# Reading a nanobody interface on the phage PhiH1 repressor

A tyrosine in a loop near the N-terminus is the most distinctive residue of this site on the phage PhiH1 repressor protein, from Halobacteria. The starting binder, a 117-residue nanobody (VHH), gathered framework, CDR2 and CDR3 side chains around it.

Target sequence: MSDRPNPEDMYREVDWMKPSDYPLLQELDKYDGWHTPKNLSLNLPNTRNWLGQRCRKLEEHDLVERHEGEPGYRITDRGRAFLAGELDPADLQESDDTDDDETDA

Starting nanobody: EVQLVESGGGLVQPGGSLRLSCAASGGNSNLSNSGWFRQAPGKEREFVAAIDTGRGTTAYADSVKGRFTISADNSKNTAYLQMNSLKPEDTAVYYCAKGVGKVIFDWGQGTLVTVSS

In silico complex, binder last:
């Protein structure tokens, strides 16, 4: 007795996403390379601090990746799939509790 | 910032037809990924129809399939919902929605459709 989601469950908001996330991902997709929240704020109507918070949230969901050695973000293949409409809301929700996968022994 | 404005709602008799429009303006006003939702009094908002003009696909709730048709005119940043064979159960406030794929970011303020004799 498994229930498949009906169409209404597939067309919905994603609880953690904000409307500004879409233009942010679009801006990251425009040019190859690493972007800082400061530089992004020159081209988006959002503050540097807000964009930094959103980049961190997007990174938690693998839509962007953070530069290891220096401050910067770029879009991932998953982020491009999102912009292409290839991800379902269920794939993006925080319904699985795996965000604490730390490997600390 | 995107603004979505619905129009075309009103009072109609059972069996009648209405055409709803949703005009987008401001910010990212592309309606290539858009949809319609409705909320009857005392009920949760429910999906009605969605369109993806890039892929050429549409989706409909079972309750409206065969009676409602979604379309979009990208040159006018406008989406449409043609509603035929209307029933009293279709009475609701209808909302236009804009998103990316199946993810919704923006909502209109709604237009009331009342189907009553």
């Amino acid at each position: 007795m498994s229930d498949r989601p009906n169409p209404e469950d597939m067309y919905r908001e994603v609880d953690w996403m904000k409307p500004s996330d879409y233009p942010l991902l679009q801006e990251l997709d425009k040019y190859d390379g690493w972007h800082t929240p400061k530089n992004l704020s020159l081209n988006l109507p959002n503050t540097r601090n807000w964009l930094g918070q959103r980049c961190r949230k997007l990174e938690e969901h693998d839509l962007v990746e953070r530069h290891e050695g220096e401050p910067g973000y770029r879009i991932t293949d998953r982020g491009r799939a999102f912009l292409a409409g290839e991800l379902d809301p269920a794939d993006l929700q925080e319904s699985d509790d795996t965000d604490d996968d730390e490997t600390d022994a | 910032e995107v603004q979505l404005v619905e129009s075309g709602g009103g009072l109609v008799q059972p069996g009648g037809s209405l055409r709803l429009s949703c005009a987008a303006s401001g910010g990212n006003s592309n309606l290539s990924n858009s949809g319609w939702f409705r909320q009857a009094p005392g009920k949760e908002r429910e999906f009605v129809a969605a369109i993806d003009t890039g892929r050429g696909t549409t989706a409909y709730a079972d309750s409206v399939k065969g009676r409602f048709t979604i379309s979009a005119d990208n040159s006018k940043n406008t989406a449409y919902l043609q509603m035929n064979s209307l029933k009293p159960e279709d009475t609701a406030v209808y909302y236009c929605a804009k998103g990316v794929g199946k993810v919704i970011f923006d909502w209109g303020q709604g237009t009331l459709v009342t189907v009553s004799s």

Every structure and effect below was computed, and none was confirmed by experiment. Numbering is sequential along each chain, with no antibody scheme applied.

That tyrosine was the target's Y11. Nearby, the binder's CDR3 made backbone hydrogen bonds with target R12 and reached across a largely nonpolar surface that included V14, M17, P19, Y22, F82, L83 and P89. All substitutions were in the binder, and each mutant was built on and compared with the reference, meaning the best design up to that point.

## 1. F105→E

Introducing F105→E in CDR3 was predicted to lower binding sharply. The phenylalanine had rested against target M17, K18, P19, Y22 and F82, whereas the mutant could not be placed reliably. A carboxylate is costly to bury and probably made a poor partner for this greasy patch.

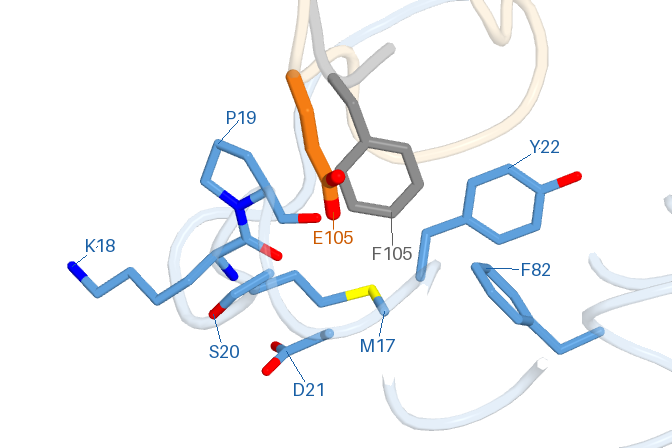
F105→E laid onto the earlier pose near target M17, P19, Y22 and F82, with the old side chain gray, the new one orange and target residues blue. Throughout, dashed lines are the polar contacts of just the one model drawn; the text counts only contacts that most of the models share.

## 2. G99→L

For G99→L in CDR3, the model expected binding to rise. Glycine had made no consistent contact, while leucine reached target Y11, plausibly adding nonpolar cover to the ring. This mutant became the reference.

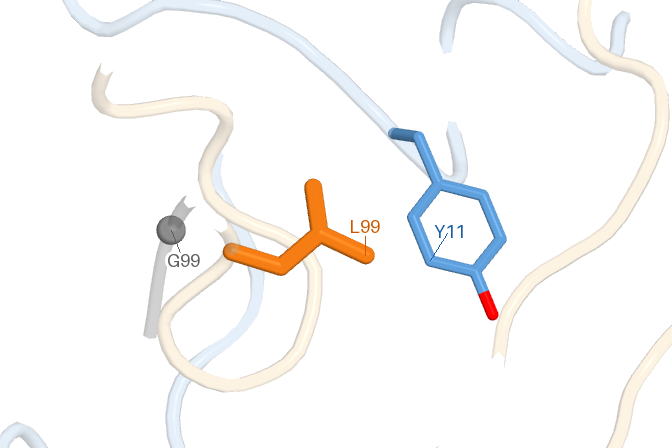
G99→L beside target Y11.

## 3. V103→L

The predicted outcome of V103→L in CDR3 was a strongly destabilized complex. Valine had nestled among target V14, F82 and P89, and with leucine no dependable binding mode emerged. Both are hydrophobic, so the trouble was probably shape: leucine is longer and branches farther from the backbone.

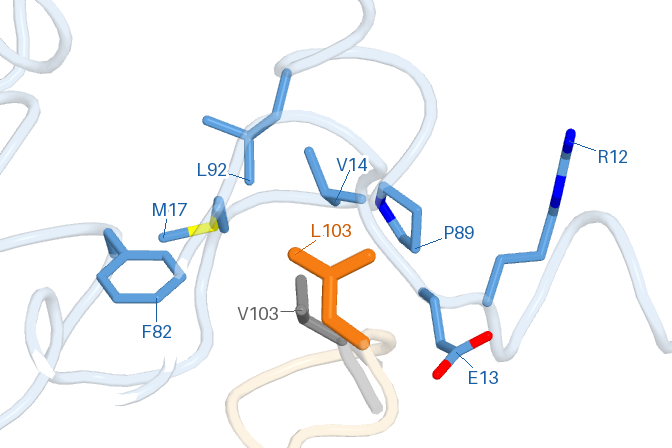
V103→L laid onto the earlier pose among target V14, M17, F82 and P89.

## 4. R55→H, V100→I and K102→Y

After R55→H in CDR2 with V100→I and K102→Y in CDR3, the modelled interface was plausibly more stable. Histidine gave up arginine's hydrogen bond to the backbone of target A84. Isoleucine kept valine's contacts with target Y22, F82 and L83, and tyrosine kept lysine's with M10, Y11 and P89, along with the backbone bond to R12.

Bulkier side chains may have filled those surfaces better, but no single substitution could be credited. The gain came even though binder F105 lost target K18 and binder E46 approached the like-charged target E8. All three were carried forward.

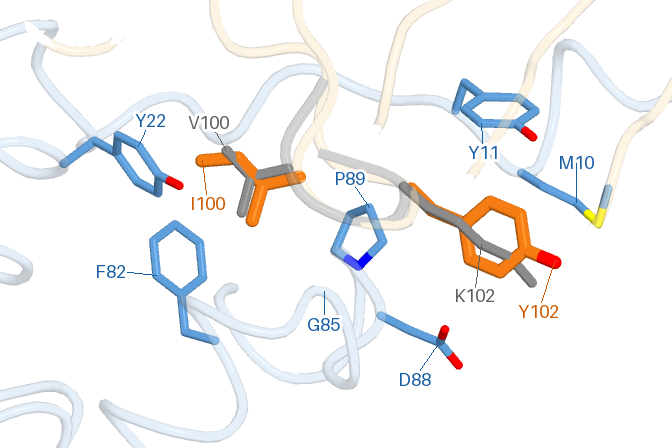
K102→Y and V100→I with target M10, Y11, Y22, F82 and P89.

## 5. I104→M

For I104→M in CDR3, the computed verdict on binding was unfavorable. Both residues lay against target Y11, R12 and E13 and made the backbone bond to R12, so the contacts did not explain it. Isoleucine's β-branch may have steadied the extended backbone better.

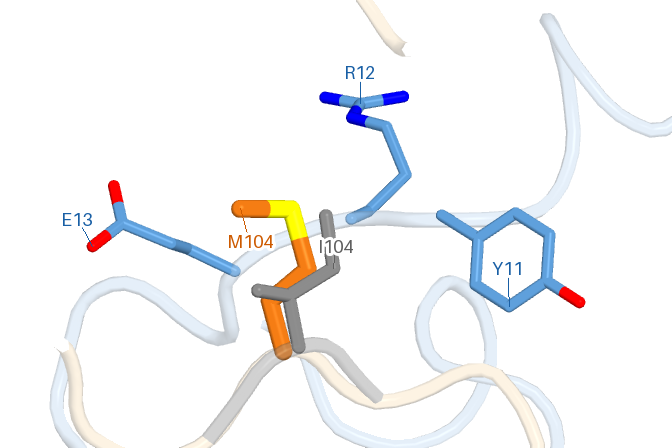
I104→M alongside target Y11, R12 and E13.

## 6. A59→G, L99→D and F105→S

Given A59→G in CDR2 plus L99→D and F105→S in CDR3, the binder was expected to bind far worse. No trustworthy complex was obtained. A59 had only grazed target Y11, but L99 had leaned on it and F105 had covered M17, P19 and Y22. Turning two hydrophobic contacts polar was a likely cause, though the blame could not be divided.

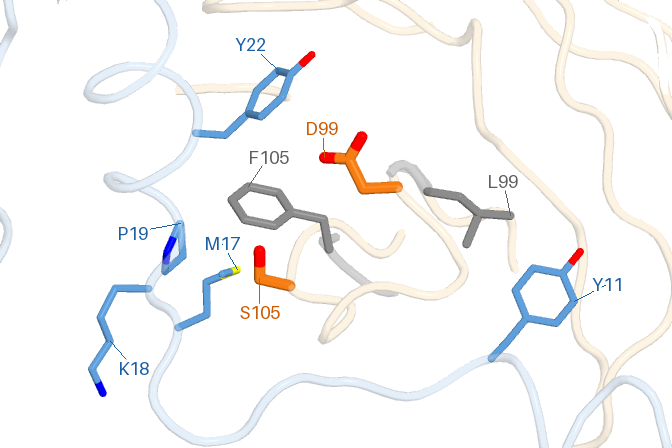
F105→S and L99→D laid onto the earlier pose near target Y11, M17, P19 and Y22.

## 7. A59→S

Introducing A59→S in CDR2 left predicted binding essentially intact. Serine, like alanine, only brushed target Y11, so its hydroxyl apparently had little to gain or disturb. The reference kept alanine.

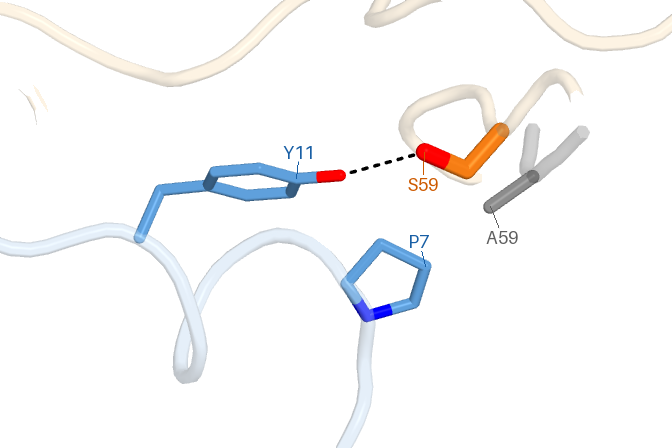
A59→S near target P7 and Y11.

## 8. Y102→G

For Y102→G, the model expected binding to fall steeply. The backbone bond to target R12 survived, but the packing against M10, Y11 and P89 vanished. Binder I100 also lost target L83 and F105 lost Y22, and new contacts with target M17 and K18 did not compensate. The backbone bond alone was evidently not enough at this position.

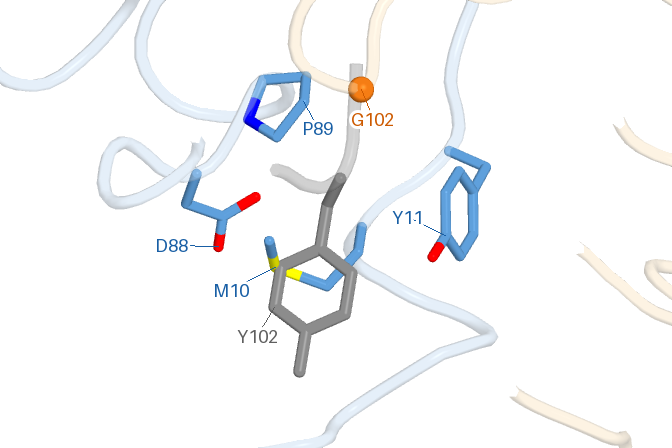
Y102→G with target M10, Y11, D88 and P89.

## 9. F105→L

The predicted outcome of F105→L was a stabilized complex. Leucine retained the contacts with target M17, P19 and Y22, and neighboring binder D106 now reached P19. The patch apparently did not need an aromatic ring, and a smaller hydrophobe may have let the loop settle closer. This mutant became the reference.

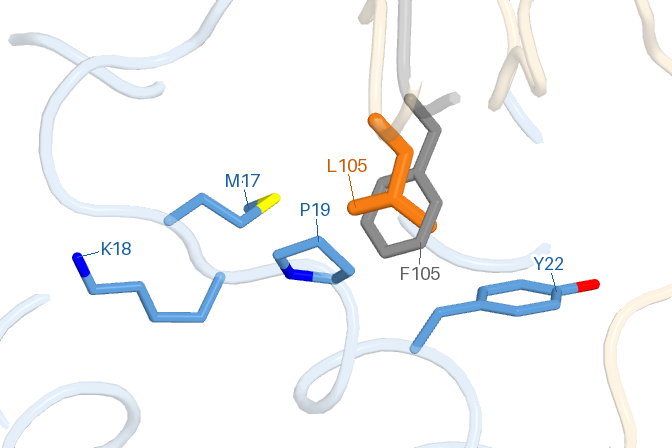
F105→L against target M17, K18, P19 and Y22.

## 10. G101→R

After G101→R in CDR3, the modelled interface was plausibly less stable. Glycine had only skimmed target Y11 and G85. Arginine lay against Y22, F82 and G85 and hydrogen-bonded to the backbone of L83 and A84.

Elsewhere, however, binder A50, K98 and V103 lost target Y11, Y22 and P89, respectively. Making room for the arginine seemed to cost more than its new contacts returned.

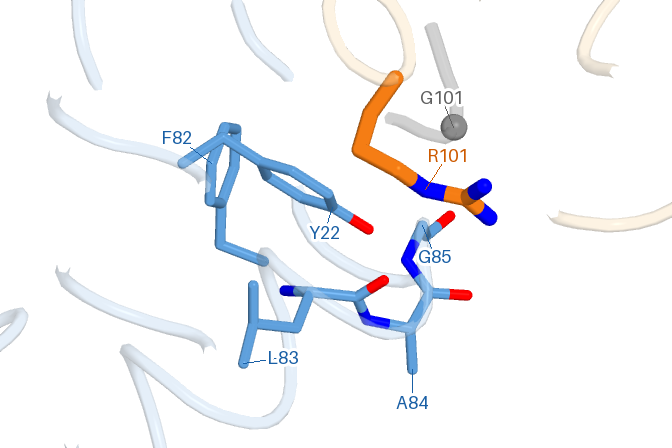
G101→R with target Y22, F82, L83, A84 and G85.

## 11. T57→Y, A59→M and Y102→L

For T57→Y and A59→M in CDR2 together with Y102→L, the computed verdict was neutral. The new Y57 just reached target Y11, and M59 met target P7. In the current reference, Y102 also packed against and hydrogen-bonded to target R4. Leucine lost that but kept M10, Y11, P89 and the backbone bond to R12. Small gains and losses may have cancelled, and none of the three was kept.

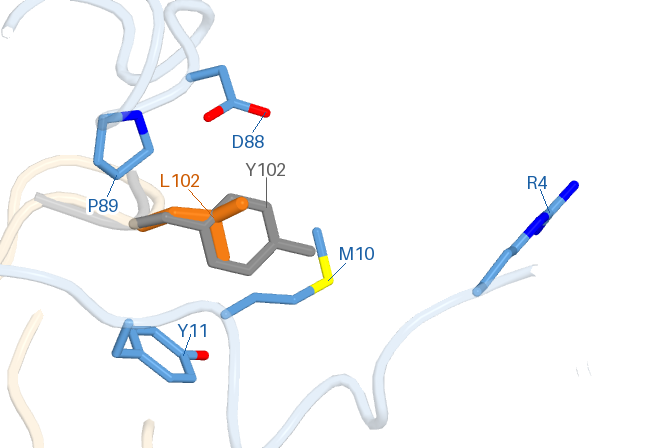
Y102→L with target R4, M10, Y11 and P89.

## 12. A50→L

Given A50→L in CDR2, the binder was expected to bind worse. Leucine touched target Y11 as alanine had, but binder framework residue F47 lost its contact with that ring. The larger side chain probably crowded a space that was already filled.

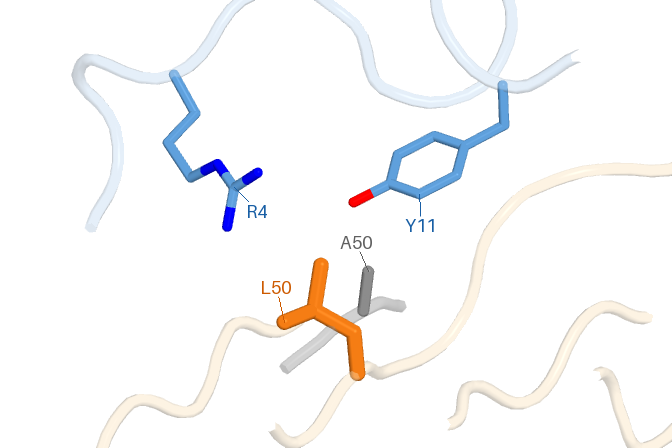
A50→L near target R4 and Y11.

## 13. G101→I

Introducing G101→I was predicted to lower binding. Unlike glycine, isoleucine pressed against target Y22, F82 and L83, the surface binder I100 already used, and the binder shifted. Despite some new CDR3 contacts, binder F47, A50 and K98 lost target P7, Y11 and Y22, respectively. As with arginine, added bulk seemed to unseat other residues.

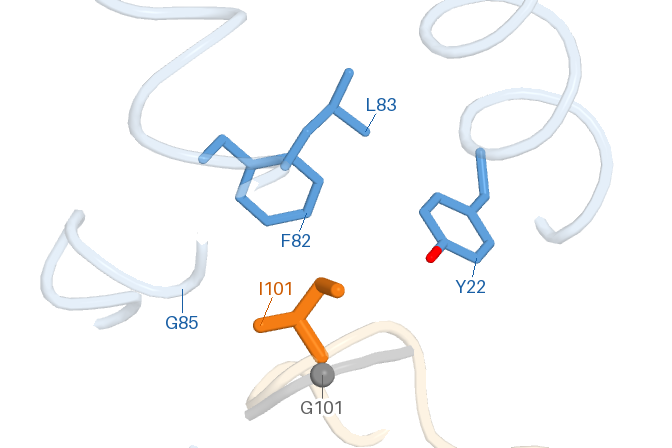
G101→I near target Y22, F82, L83 and G85, with the old binder laid onto the new pose.

## 14. N28→I, G101→L and Y102→N

For N28→I in CDR1 combined with G101→L and Y102→N, the model expected a large fall in binding. Position 28 lost its faint contact with target Q26 and L44, and L101 moved onto Y22, F82 and L83. N102 hydrogen-bonded to the backbone of target M10 but gave up tyrosine's packing against M10 and R4.

The binder shifted, with K98 and L105 leaving target Y22 and D106 leaving P19. Bulk at 101 and a short polar residue at 102 could both have contributed.

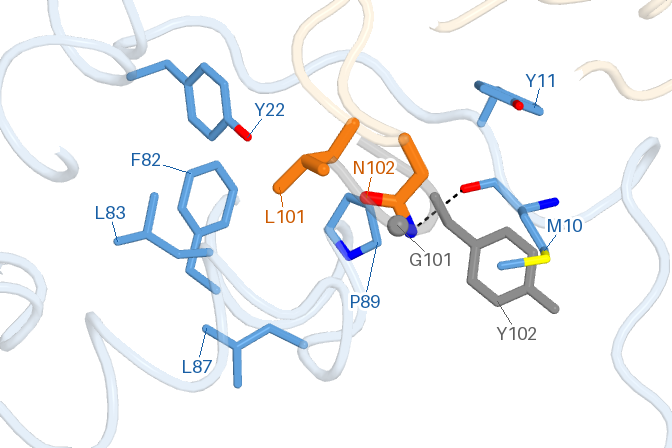
Y102→N and G101→L with target M10, Y11, Y22, F82, L83 and P89.

## 15. V103→Y

The predicted outcome of V103→Y was a severely destabilized complex. Tyrosine kept target V14 and F82, lost P89 and spread toward E13 and M17. Binder L105 lost target M17, and K98 lost Y22. Together with the leucine result, this suggested a recess with little room for anything beyond valine.

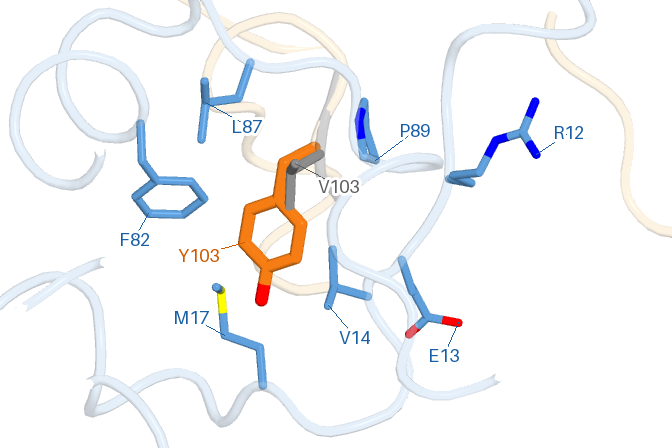
V103→Y among target E13, V14, M17, F82 and P89.

## 16. G101→P, Y102→N and L105→H

After G101→P, Y102→N and L105→H, the modelled interface was plausibly far less stable. Proline met target Y22, F82, L83 and G85, and the binder shifted. N102 hydrogen-bonded to the backbone of M10 and L87 but lost the backbone pairing with R12. Histidine held only P19 of leucine's three target partners. Each was a credible liability, and their effects could not be separated.

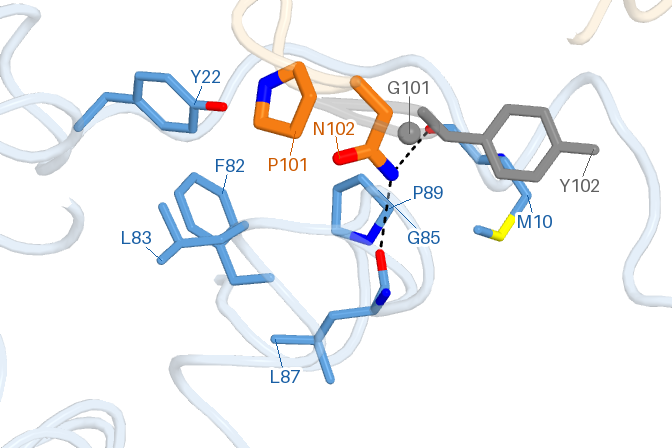
Y102→N and G101→P with target M10, Y22, F82, L83, L87 and P89.

## 17. Y102→M

For Y102→M, the computed verdict was neutral. Methionine lost both interactions with target R4 but preserved M10, Y11, P89 and the backbone bond to R12. This implied that nonpolar bulk mattered more here than the ring or the R4 hydrogen bond. The reference kept tyrosine.

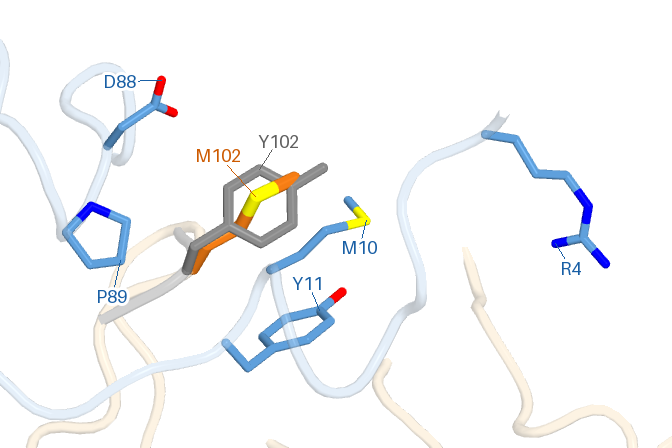
Y102→M with target R4, M10, Y11 and P89.

## 18. L105→P

Given L105→P, the binder was expected to bind far worse. Leucine had spanned target M17, P19 and Y22, and the mutant found no convincing placement. Although nonpolar, proline has little reach and restricts the backbone, which may have distorted CDR3.

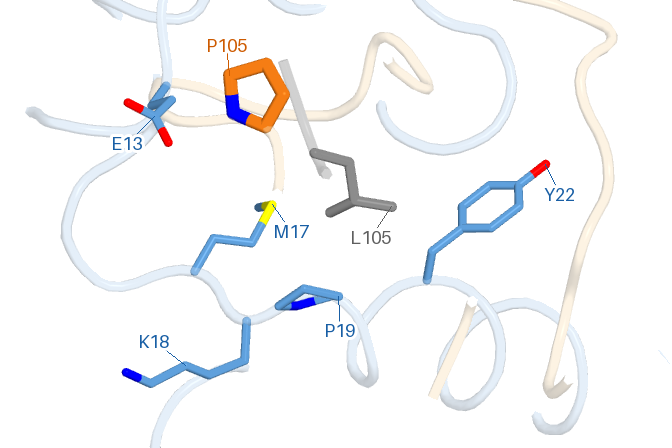
L105→P laid onto the earlier pose near target M17, P19 and Y22.

## 19. T58→S

Introducing T58→S in CDR2 left predicted binding about the same. Neither residue consistently touched the target. Binder F47 lost target P7, and binder D62 gained a backbone hydrogen bond with target E8 while bringing like charges together. These changes apparently amounted to little, and threonine stayed.

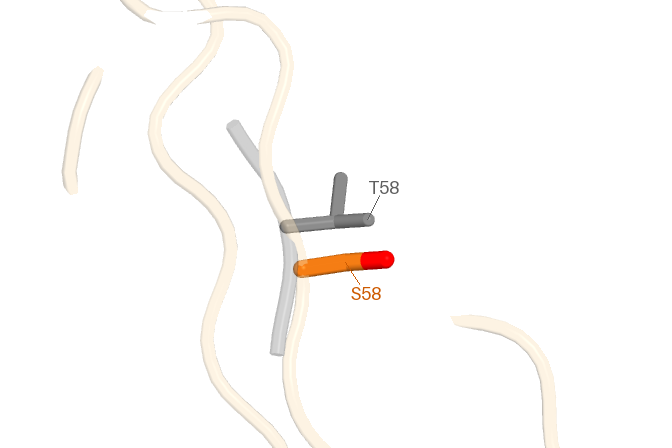
T58→S, with no target residue close enough to be drawn.

## What the target wants from a binder

The best design was mutant 9, carrying R55→H, G99→L, V100→I, K102→Y and F105→L. Its modelled interface was confident, and it was predicted to bind far better than the starting nanobody.

Final nanobody: EVQLVESGGGLVQPGGSLRLSCAASGGNSNLSNSGWFRQAPGKEREFVAAIDTGHGTTAYADSVKGRFTISADNSKNTAYLQMNSLKPEDTAVYYCAKLIGYVILDWGQGTLVTVSS

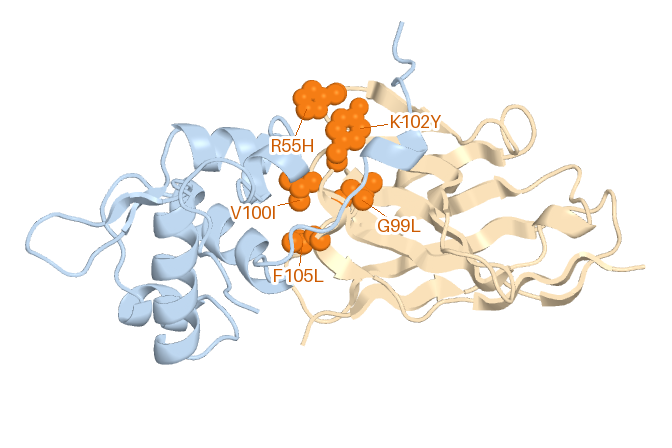
The whole final complex, with the target pale blue, the binder pale orange and the side chains that differ from the start as orange spheres.

The predictions favored a close nonpolar enclosure of target Y11, formed by binder F37, F47, A50, L99, Y102 and I104. Leucine beat glycine at 99, while alanine beat leucine at 50. Binder positions 102 and 104 also paired with the backbone of target R12, and W107 hydrogen-bonded to E13.

Along CDR3, the predictions favored hydrophobes of the right size. Position 102 needed bulk against target M10, Y11 and P89, with tyrosine and methionine comparable. Valine suited 103 among V14, F82 and P89, isoleucine beat methionine at 104, and leucine did best at 105 over M17, P19 and Y22. Isoleucine at 100 covered Y22, F82 and L83, though it was never tested alone. Conservative changes at 58 and 59 mattered little.

The predictions argued against replacing glycine at 101, enlarging 50 or 103, stripping the side chain from 102, and putting a polar residue or proline at 105. New contacts tended not to pay when they displaced the packing already in place.